Designing a minibinder for a bacterial RmuC-domain protein

The target was a bacterial RmuC-domain protein, with this sequence: MTQKKILYAKKDFVSDVKKHISDIAKKYILPEERTMDFALMYIPSESVYYEIANNQPLMDMSRDSRVYPVSPNTLYAHLQVLLLSFQGKELEEQSREVFRLLRAMQKDYEKIDEAIGTLGKHVTNAYNSMSTVATNVSQLGQKLDRTKKISAPEK

The starting binder was: GFYIIVLVINARSAKLLEKALDAAMAAVEEAEANPDEEGTTEIVVEDDDGDDKSRVTVVVEFVDDD

This is the structural model for those sequences.
């Protein structure tokens, strides 16, 4: 009699927990993967928690539903794991943005490098043109001096 | 019987998640202080501007174990 009552209590308990997990998941947990929606099912009795933790189909359902059973002894550790997991997902998203920015900067660098090369060619050409102009001015000055000798009367 | 406390966390960011978990811990302590009381309570956690909100829904339920 006592053993049968214990078996019935465990069966009713597991069925009730399963129903509660399903109801909570349907009502509060959105299907979007980007949300941080989840539920913690806090079970004050460690022995009851271990019965749930040892029921693999129930734990699989819990994981798939994002409804996580916890006990007093596991609550803080579980919270820390969940917090780190969600912070890691945020860091991953930030890292992708940084890589996109780096790629854009690499493209800008290539454009600047090409522009500097072109500018360098223009500076060189301008320098060579200055030399040509200086030579032509000198030659013109010589021609002007020769014209002064032709036009200069003697006297 | 015994009771179960279900803490439903709807968080919009990691910063608000940390605040929501702090609120959930406070709710657990309050529920353990009043174990005969079933019910649903909603706690809203906001950032400084109030534009983003996270919710903690606390459900205390008894599992009948006759």

All structures and binding effects here were predicted by computer, not measured.

The first trial gave the binder leucine in place of Ile5, valine in place of Ala11 and arginine in place of Ala14. My guess from the prediction was that these weakened binding relative to the starting design, the initial reference. Leu5 and Val11 kept their predecessors' contacts, and Arg14 traded a backbone hydrogen bond to the target's Glu90 for a salt bridge. The contacts offered no clear explanation.

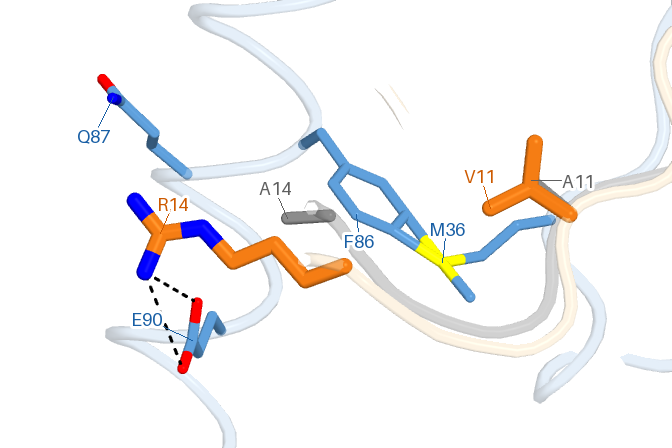
Arginine in place of Ala14 and valine in place of Ala11, with the target's Met36, Gln87 and Glu90 (old side chains gray, new orange, target blue). The close-ups each come from a single predicted structure, whose polar contacts are dashed; a bond that most other predictions lack is treated as absent in the text.

The second trial used tyrosine in place of Val8, isoleucine in place of Ala14, glutamine in place of Glu61 and alanine in place of Val63. Together they were a predicted loss for binding. Tyr8 and Ile14 touched more of the target, but the hydrogen bonds from position 14 to the target's Glu90 and from position 61 to its His20 disappeared, perhaps outweighing that packing.

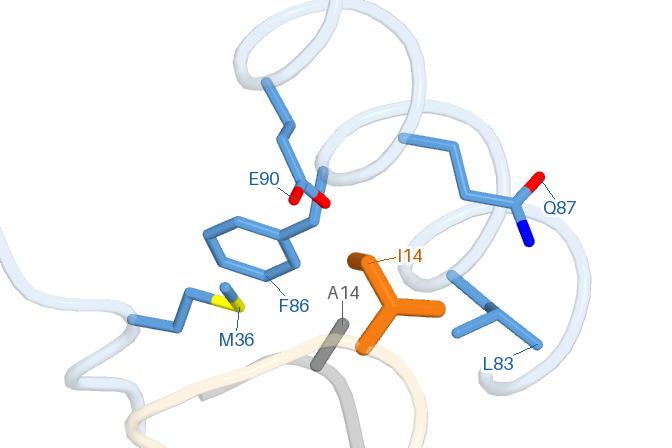
Isoleucine in place of Ala14, with the target's Met36, Phe86, Gln87 and Glu90.

Given glycine in place of Ile4, phenylalanine in place of Ile9, threonine in place of Val28 and leucine in place of Asp65, the binder was expected to bind worse. Phe9 and Leu65 added nonpolar contacts, but Gly4 had no side chain to lay against the target's Met41, and Thr28 let go of its Tyr42. Those losses may have mattered more.

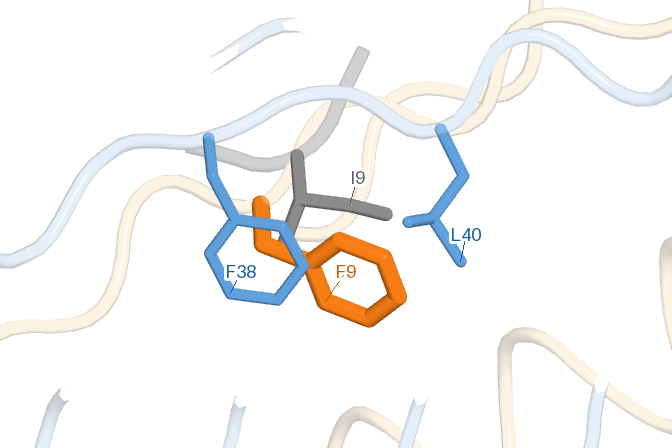
Phenylalanine in place of Ile9, with the target's Phe38 and Leu40.

Next came valine in place of Ile9, histidine in place of Leu17 and glutamine in place of Glu61. My reading of the model was that they greatly weakened binding. Val9 and Gln61 preserved the old contacts. Leu17, on the binder's first helix, had nestled against the target's Phe38, Leu83 and Phe86, whereas His17 reached only Leu83. A polar ring probably suited this oily patch poorly.

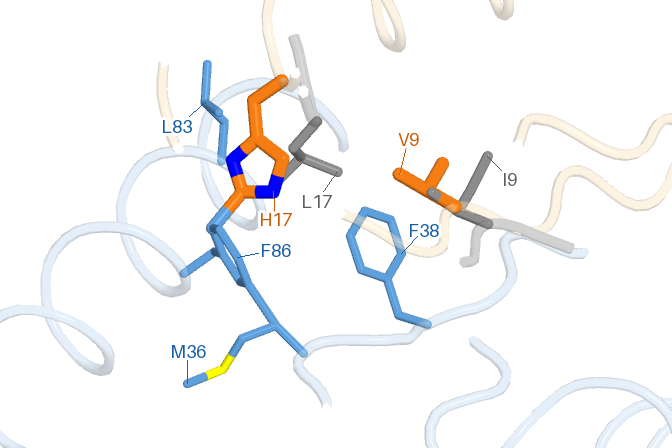
Histidine in place of Leu17 and valine in place of Ile9, with the target's Phe38, Leu83 and Phe86.

Glutamate in place of Ile5, valine in place of Ile9 and isoleucine in place of Val63 were a large predicted loss. No reliable bound arrangement emerged. In the reference, Ile5 and Ile9 belonged to the binder's first strand, which paired backbone to backbone with a target strand at Tyr42 and Phe38. Putting a charge against Tyr42 may have upset that pairing.

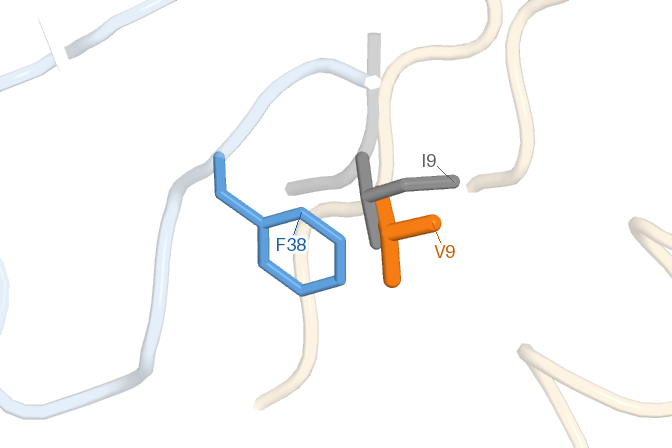
Valine in place of Ile9, with the target's Phe38.

With asparagine in place of Ser13, threonine in place of Ala14 and isoleucine in place of Val63, the binder was predicted to bind better. Asn13, like the serine, only grazed the target. Thr14 kept the backbone hydrogen bond to the target's Glu90, added another, and extended its packing to Met36 and Phe86, as might suit a side chain with both a hydroxyl and a methyl group. Ile63 newly reached the target's His20. The credit could not be divided, and all three changes passed into the new reference.

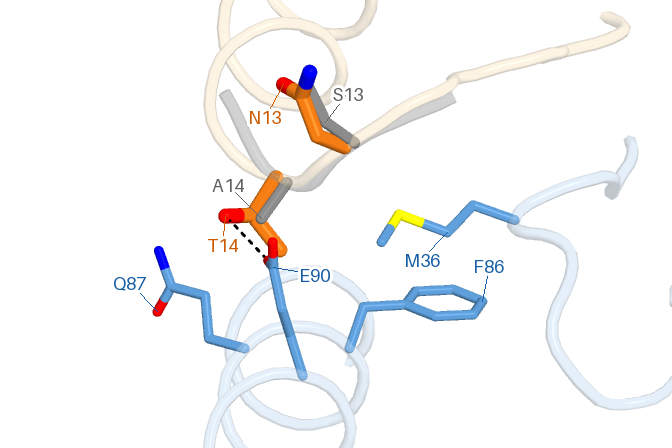
Threonine in place of Ala14 and asparagine in place of Ser13, with the target's Met36, Phe86 and Glu90.

The seventh trial introduced arginine in place of Ile9, serine in place of Ala11, glycine in place of Leu21 and phenylalanine in place of Met25. My guess from the prediction was that they sharply weakened binding. The complex could not be modelled with confidence. Plausibly, arginine was a poor partner for the target's Phe38, while glycine both gave up the contact with its Leu79 and loosened the binder's helix.

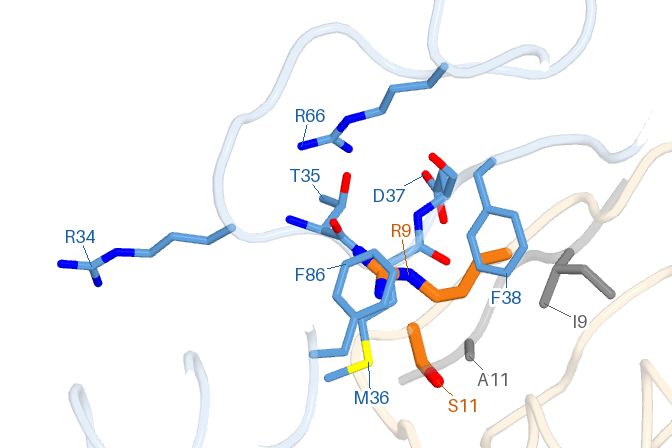
Arginine in place of Ile9 and serine in place of Ala11, laid onto the earlier design's pose, with the target's Met36, Asp37 and Phe38.

Glutamate in place of Phe2, phenylalanine in place of Ile4, tyrosine in place of Ile9 and proline in place of Glu61 made for a heavy computed loss. The binder's placement was again uncertain. Phe2 had rested on the target's Phe13 and Val48, an unlikely home for a charge, and proline, which lacks a backbone NH, may have disturbed the binder's third strand.

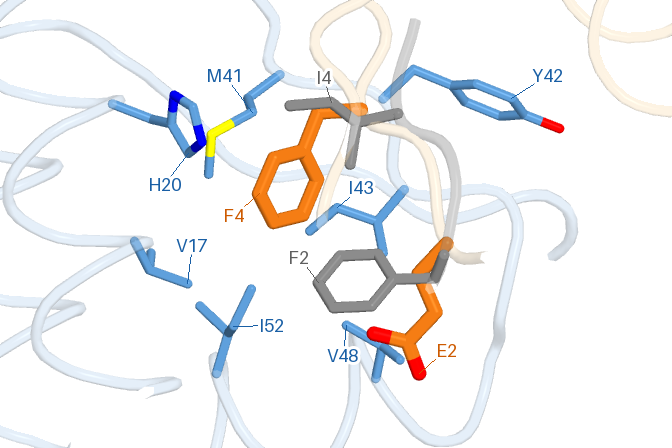
Phenylalanine in place of Ile4 and glutamate in place of Phe2, with the target's Met41, Ile43 and Val48.

When it received proline in place of Val6, proline in place of Ala11, serine in place of Asn13 and alanine in place of Thr14, the binder was expected to bind far worse. No dependable complex formed. The serine and alanine merely restored starting residues, so I suspected the prolines, especially Pro6, which replaced a contact with the target's Ile24 in the middle of the pairing strand.

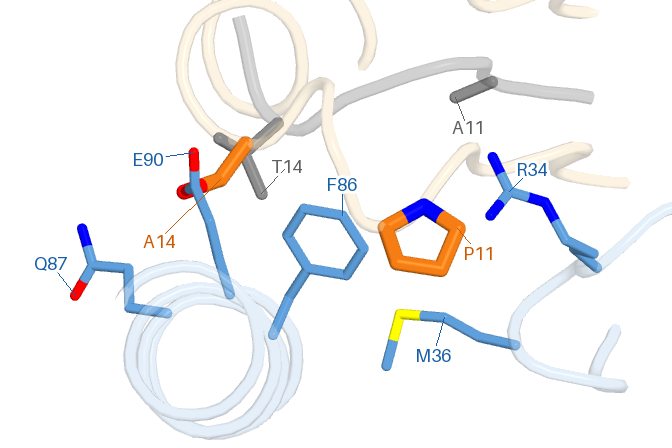
Alanine in place of Thr14 and proline in place of Ala11, with the target's Met36, Phe86 and Glu90.

The tenth trial brought methionine in place of Leu16, isoleucine in place of Leu21, leucine in place of Met25 and serine in place of Asp65. My reading of the model was that they strengthened binding. Position 16 stayed clear of the target. Ile21 and Leu25 both held the target's Leu79, with Ile21 adding Leu83, and Leu25 keeping Leu75 and adding Tyr76. Ser65 hydrogen-bonded to the target's Asp16, which the old aspartate may have repelled. Better packing and charge compatibility could both have helped, and this design became the reference.

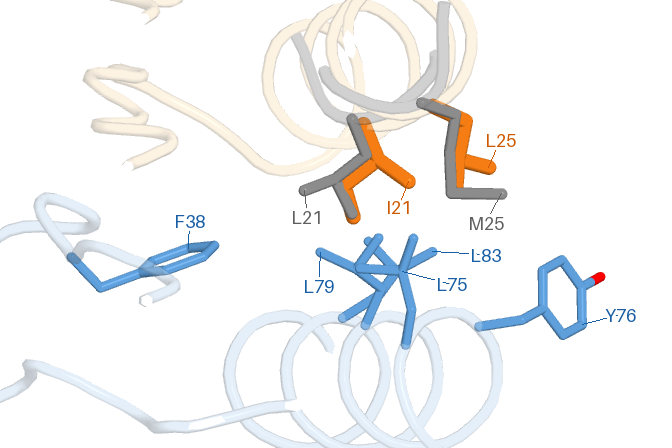
Leucine in place of Met25 and isoleucine in place of Leu21, with the target's Leu75, Tyr76, Leu79 and Leu83.

Lysine in place of Ile4, glutamine in place of Asn13, methionine in place of Glu61 and valine in place of Ile63 were a major predicted loss. The binder's Ile4, Glu61 and Ile63 had all engaged the target's His20, and their replacements largely abandoned it. Lys4 also left the target's Met41, and Thr14 lost much of its packing. The weakened hold around His20 seemed a likely cause.

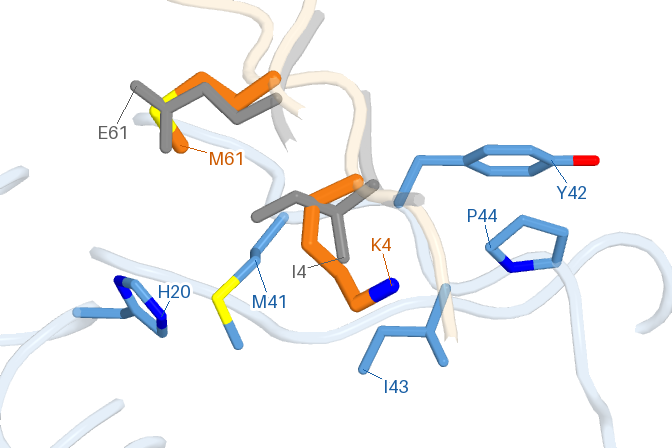
Lysine in place of Ile4 and methionine in place of Glu61, with the target's His20, Met41 and Tyr42.

If given phenylalanine in place of Leu17, alanine in place of Val28 and threonine in place of Val59, the binder was likely to bind worse, the model suggested. Phe17 exchanged the target's Met36 for Leu82, and nearby Thr14 slipped off Met36 and Phe86, perhaps displaced by the larger ring. Ala28 lost the target's Leu75, and Thr59 only brushed its Tyr28.

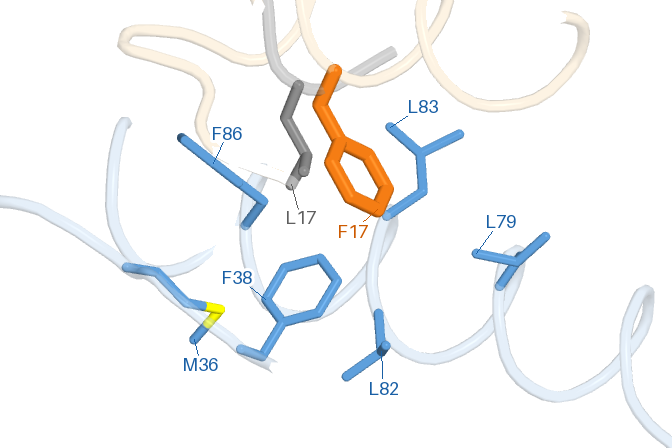
Phenylalanine in place of Leu17, with the target's Met36, Phe38, Leu82 and Phe86.

Then came glycine in place of Leu17, aspartate in place of Glu18, arginine in place of Glu32 and leucine in place of Val59. My guess from the prediction was that they severely weakened binding. Asp18 and Arg32 retained the old contacts, while Leu59 loosened on the target's Tyr28 and Asn10 lost its hydrogen bond to the target's Asp37. Gly17 left the patch around the target's Phe38 entirely, probably the greater cost.

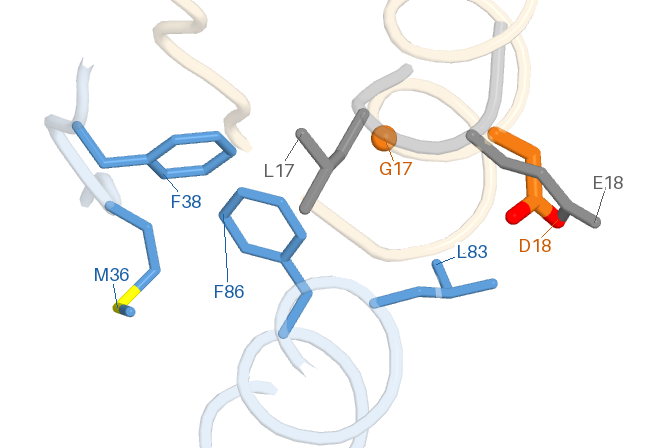
Glycine in place of Leu17 and aspartate in place of Glu18, with the target's Phe38, Leu83 and Phe86.

Alanine in place of Thr14, phenylalanine in place of Leu17 and alanine in place of Val28 were a computed loss for binding. Ala14 gave up the extra hydrogen bond to the target's Glu90, Phe17 again swapped Met36 for Leu82, and Ala28 left Tyr42 and scarcely reached Leu75. The two changes shared with the twelfth trial looked unfavorable, though I could not separate them.

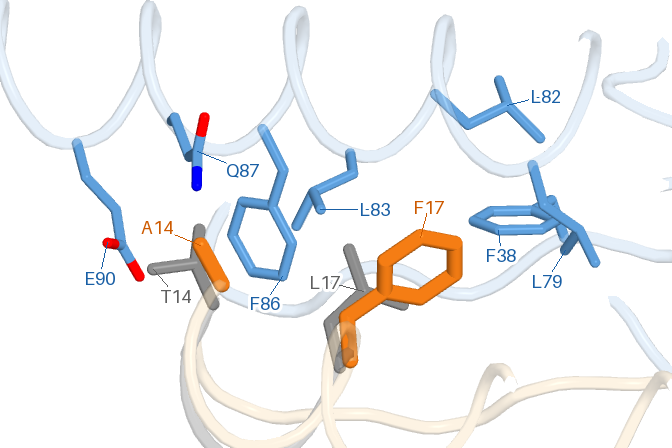
Phenylalanine in place of Leu17 and alanine in place of Thr14, with the target's Phe38, Leu82, Phe86 and Glu90.

With arginine in place of Ile21, phenylalanine in place of Leu25, alanine in place of Val28 and proline in place of Glu61, the binder was predicted to bind much worse. Arg21 still lay against the target's Leu79 and Leu83, but brought a charge to a nonpolar surface. Phe25 and Ala28 both lost the target's Leu75, and Pro61 could not keep the hydrogen bond to its His20. Any of these could have contributed.

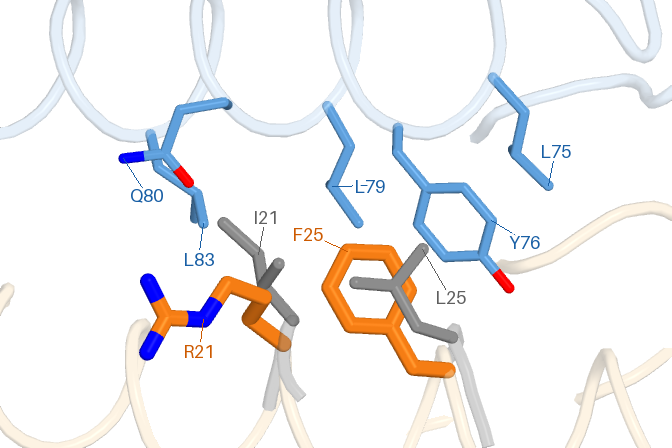
Phenylalanine in place of Leu25 and arginine in place of Ile21, with the target's Leu75, Leu79 and Leu83.

The sixteenth trial used tyrosine in place of Ile5, methionine in place of Leu7, valine in place of Thr14 and aspartate in place of Glu61. My reading of the model was that they left binding about unchanged, so the reference stayed. Tyr5 and Met7 preserved the strand pairing, with Tyr5 also reaching the target's Pro44, and Asp61 still hydrogen-bonded to its His20. Val14 packed like threonine without bonding to the target's Glu90, so those bonds were either dispensable or offset by gains elsewhere.

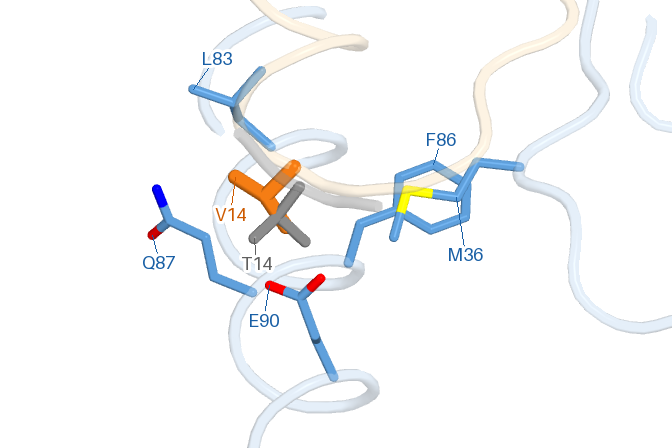
Valine in place of Thr14, with the target's Met36, Phe86, Gln87 and Glu90.

Tyrosine in place of Ile4, tryptophan in place of Ile5 and glycine in place of Val8 were a steep predicted loss. Both rings gained contacts, including a hydrogen bond from Tyr4 to the target's His20, but Gly8 barely met its Tyr28. Glycine may have destabilized the pairing strand, or the bulky rings may have strained the fit.

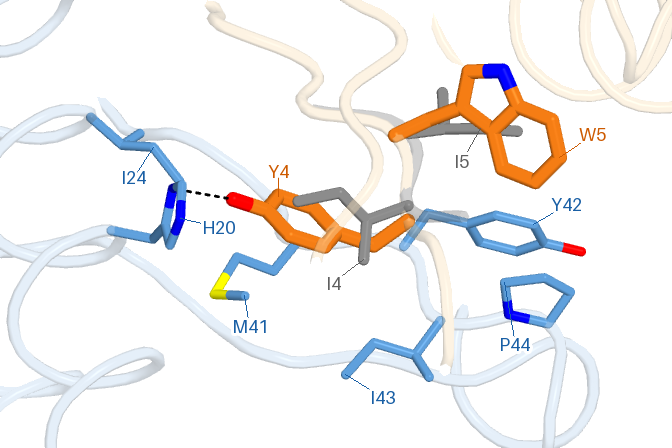
Tyrosine in place of Ile4 and tryptophan in place of Ile5, with the target's His20, Met41, Tyr42 and Pro44.

Given alanine in place of Leu7, alanine in place of Glu32 and asparagine in place of Ser65, the binder was expected to bind worse. Ala7 kept its backbone bond to the target's Leu40 but lost the packing there, while Ala32 and Asn65 dropped the hydrogen bonds to its Tyr42 and Asp16. Backbone pairing apparently needed side-chain support.

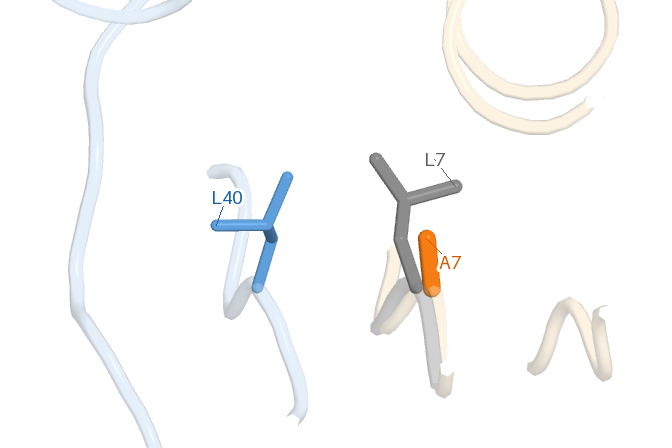
Alanine in place of Leu7, with the target's Leu40.

The best design overall came from the tenth trial and carried Asn13, Thr14, Met16, Ile21, Leu25, Ile63 and Ser65. It was predicted to bind far better than the start, with a confidently modelled interface. Its sequence was: GFYIIVLVINARNTKMLEKAIDAALAAVEEAEANPDEEGTTEIVVEDDDGDDKSRVTVVVEFIDSD

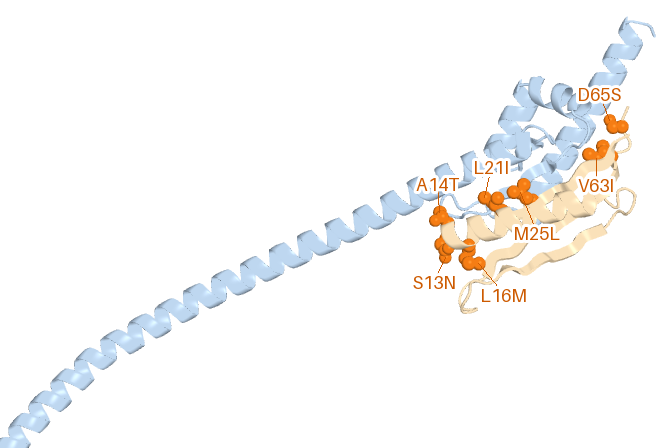
The whole final complex, with the target pale blue, the binder pale orange and the side chains that differ from the start as orange spheres.

For this target, the predictions favored a binder strand pairing through positions 5, 7 and 9 with the target's Tyr42, Leu40 and Phe38. That strand did best with nonpolar side chains: phenylalanine at 2, isoleucine at 4 and 9, and valine at 6 and 8, with apparent room for tyrosine at 5 and methionine at 7.

On the binder's helix, they favored medium-sized aliphatic residues, Leu17, Ile21, Leu25 and Val28, covering the target's Phe38, Leu75, Leu79, Leu83 and Phe86, along with a small branched residue at 14. Around the edges, they favored Ile63 and an acidic residue at 61 beside the target's His20, Ser65 at its Asp16, and the binder's Asn10 and Glu32 at its Asp37 and Tyr42.

Because changes always came in groups, these preferences remained inferences. Still, the predictions consistently disfavored designs with glycine or proline in the contacting strands and helix, new charges against nonpolar patches, phenylalanine at 17 or 25, or alanine at 28.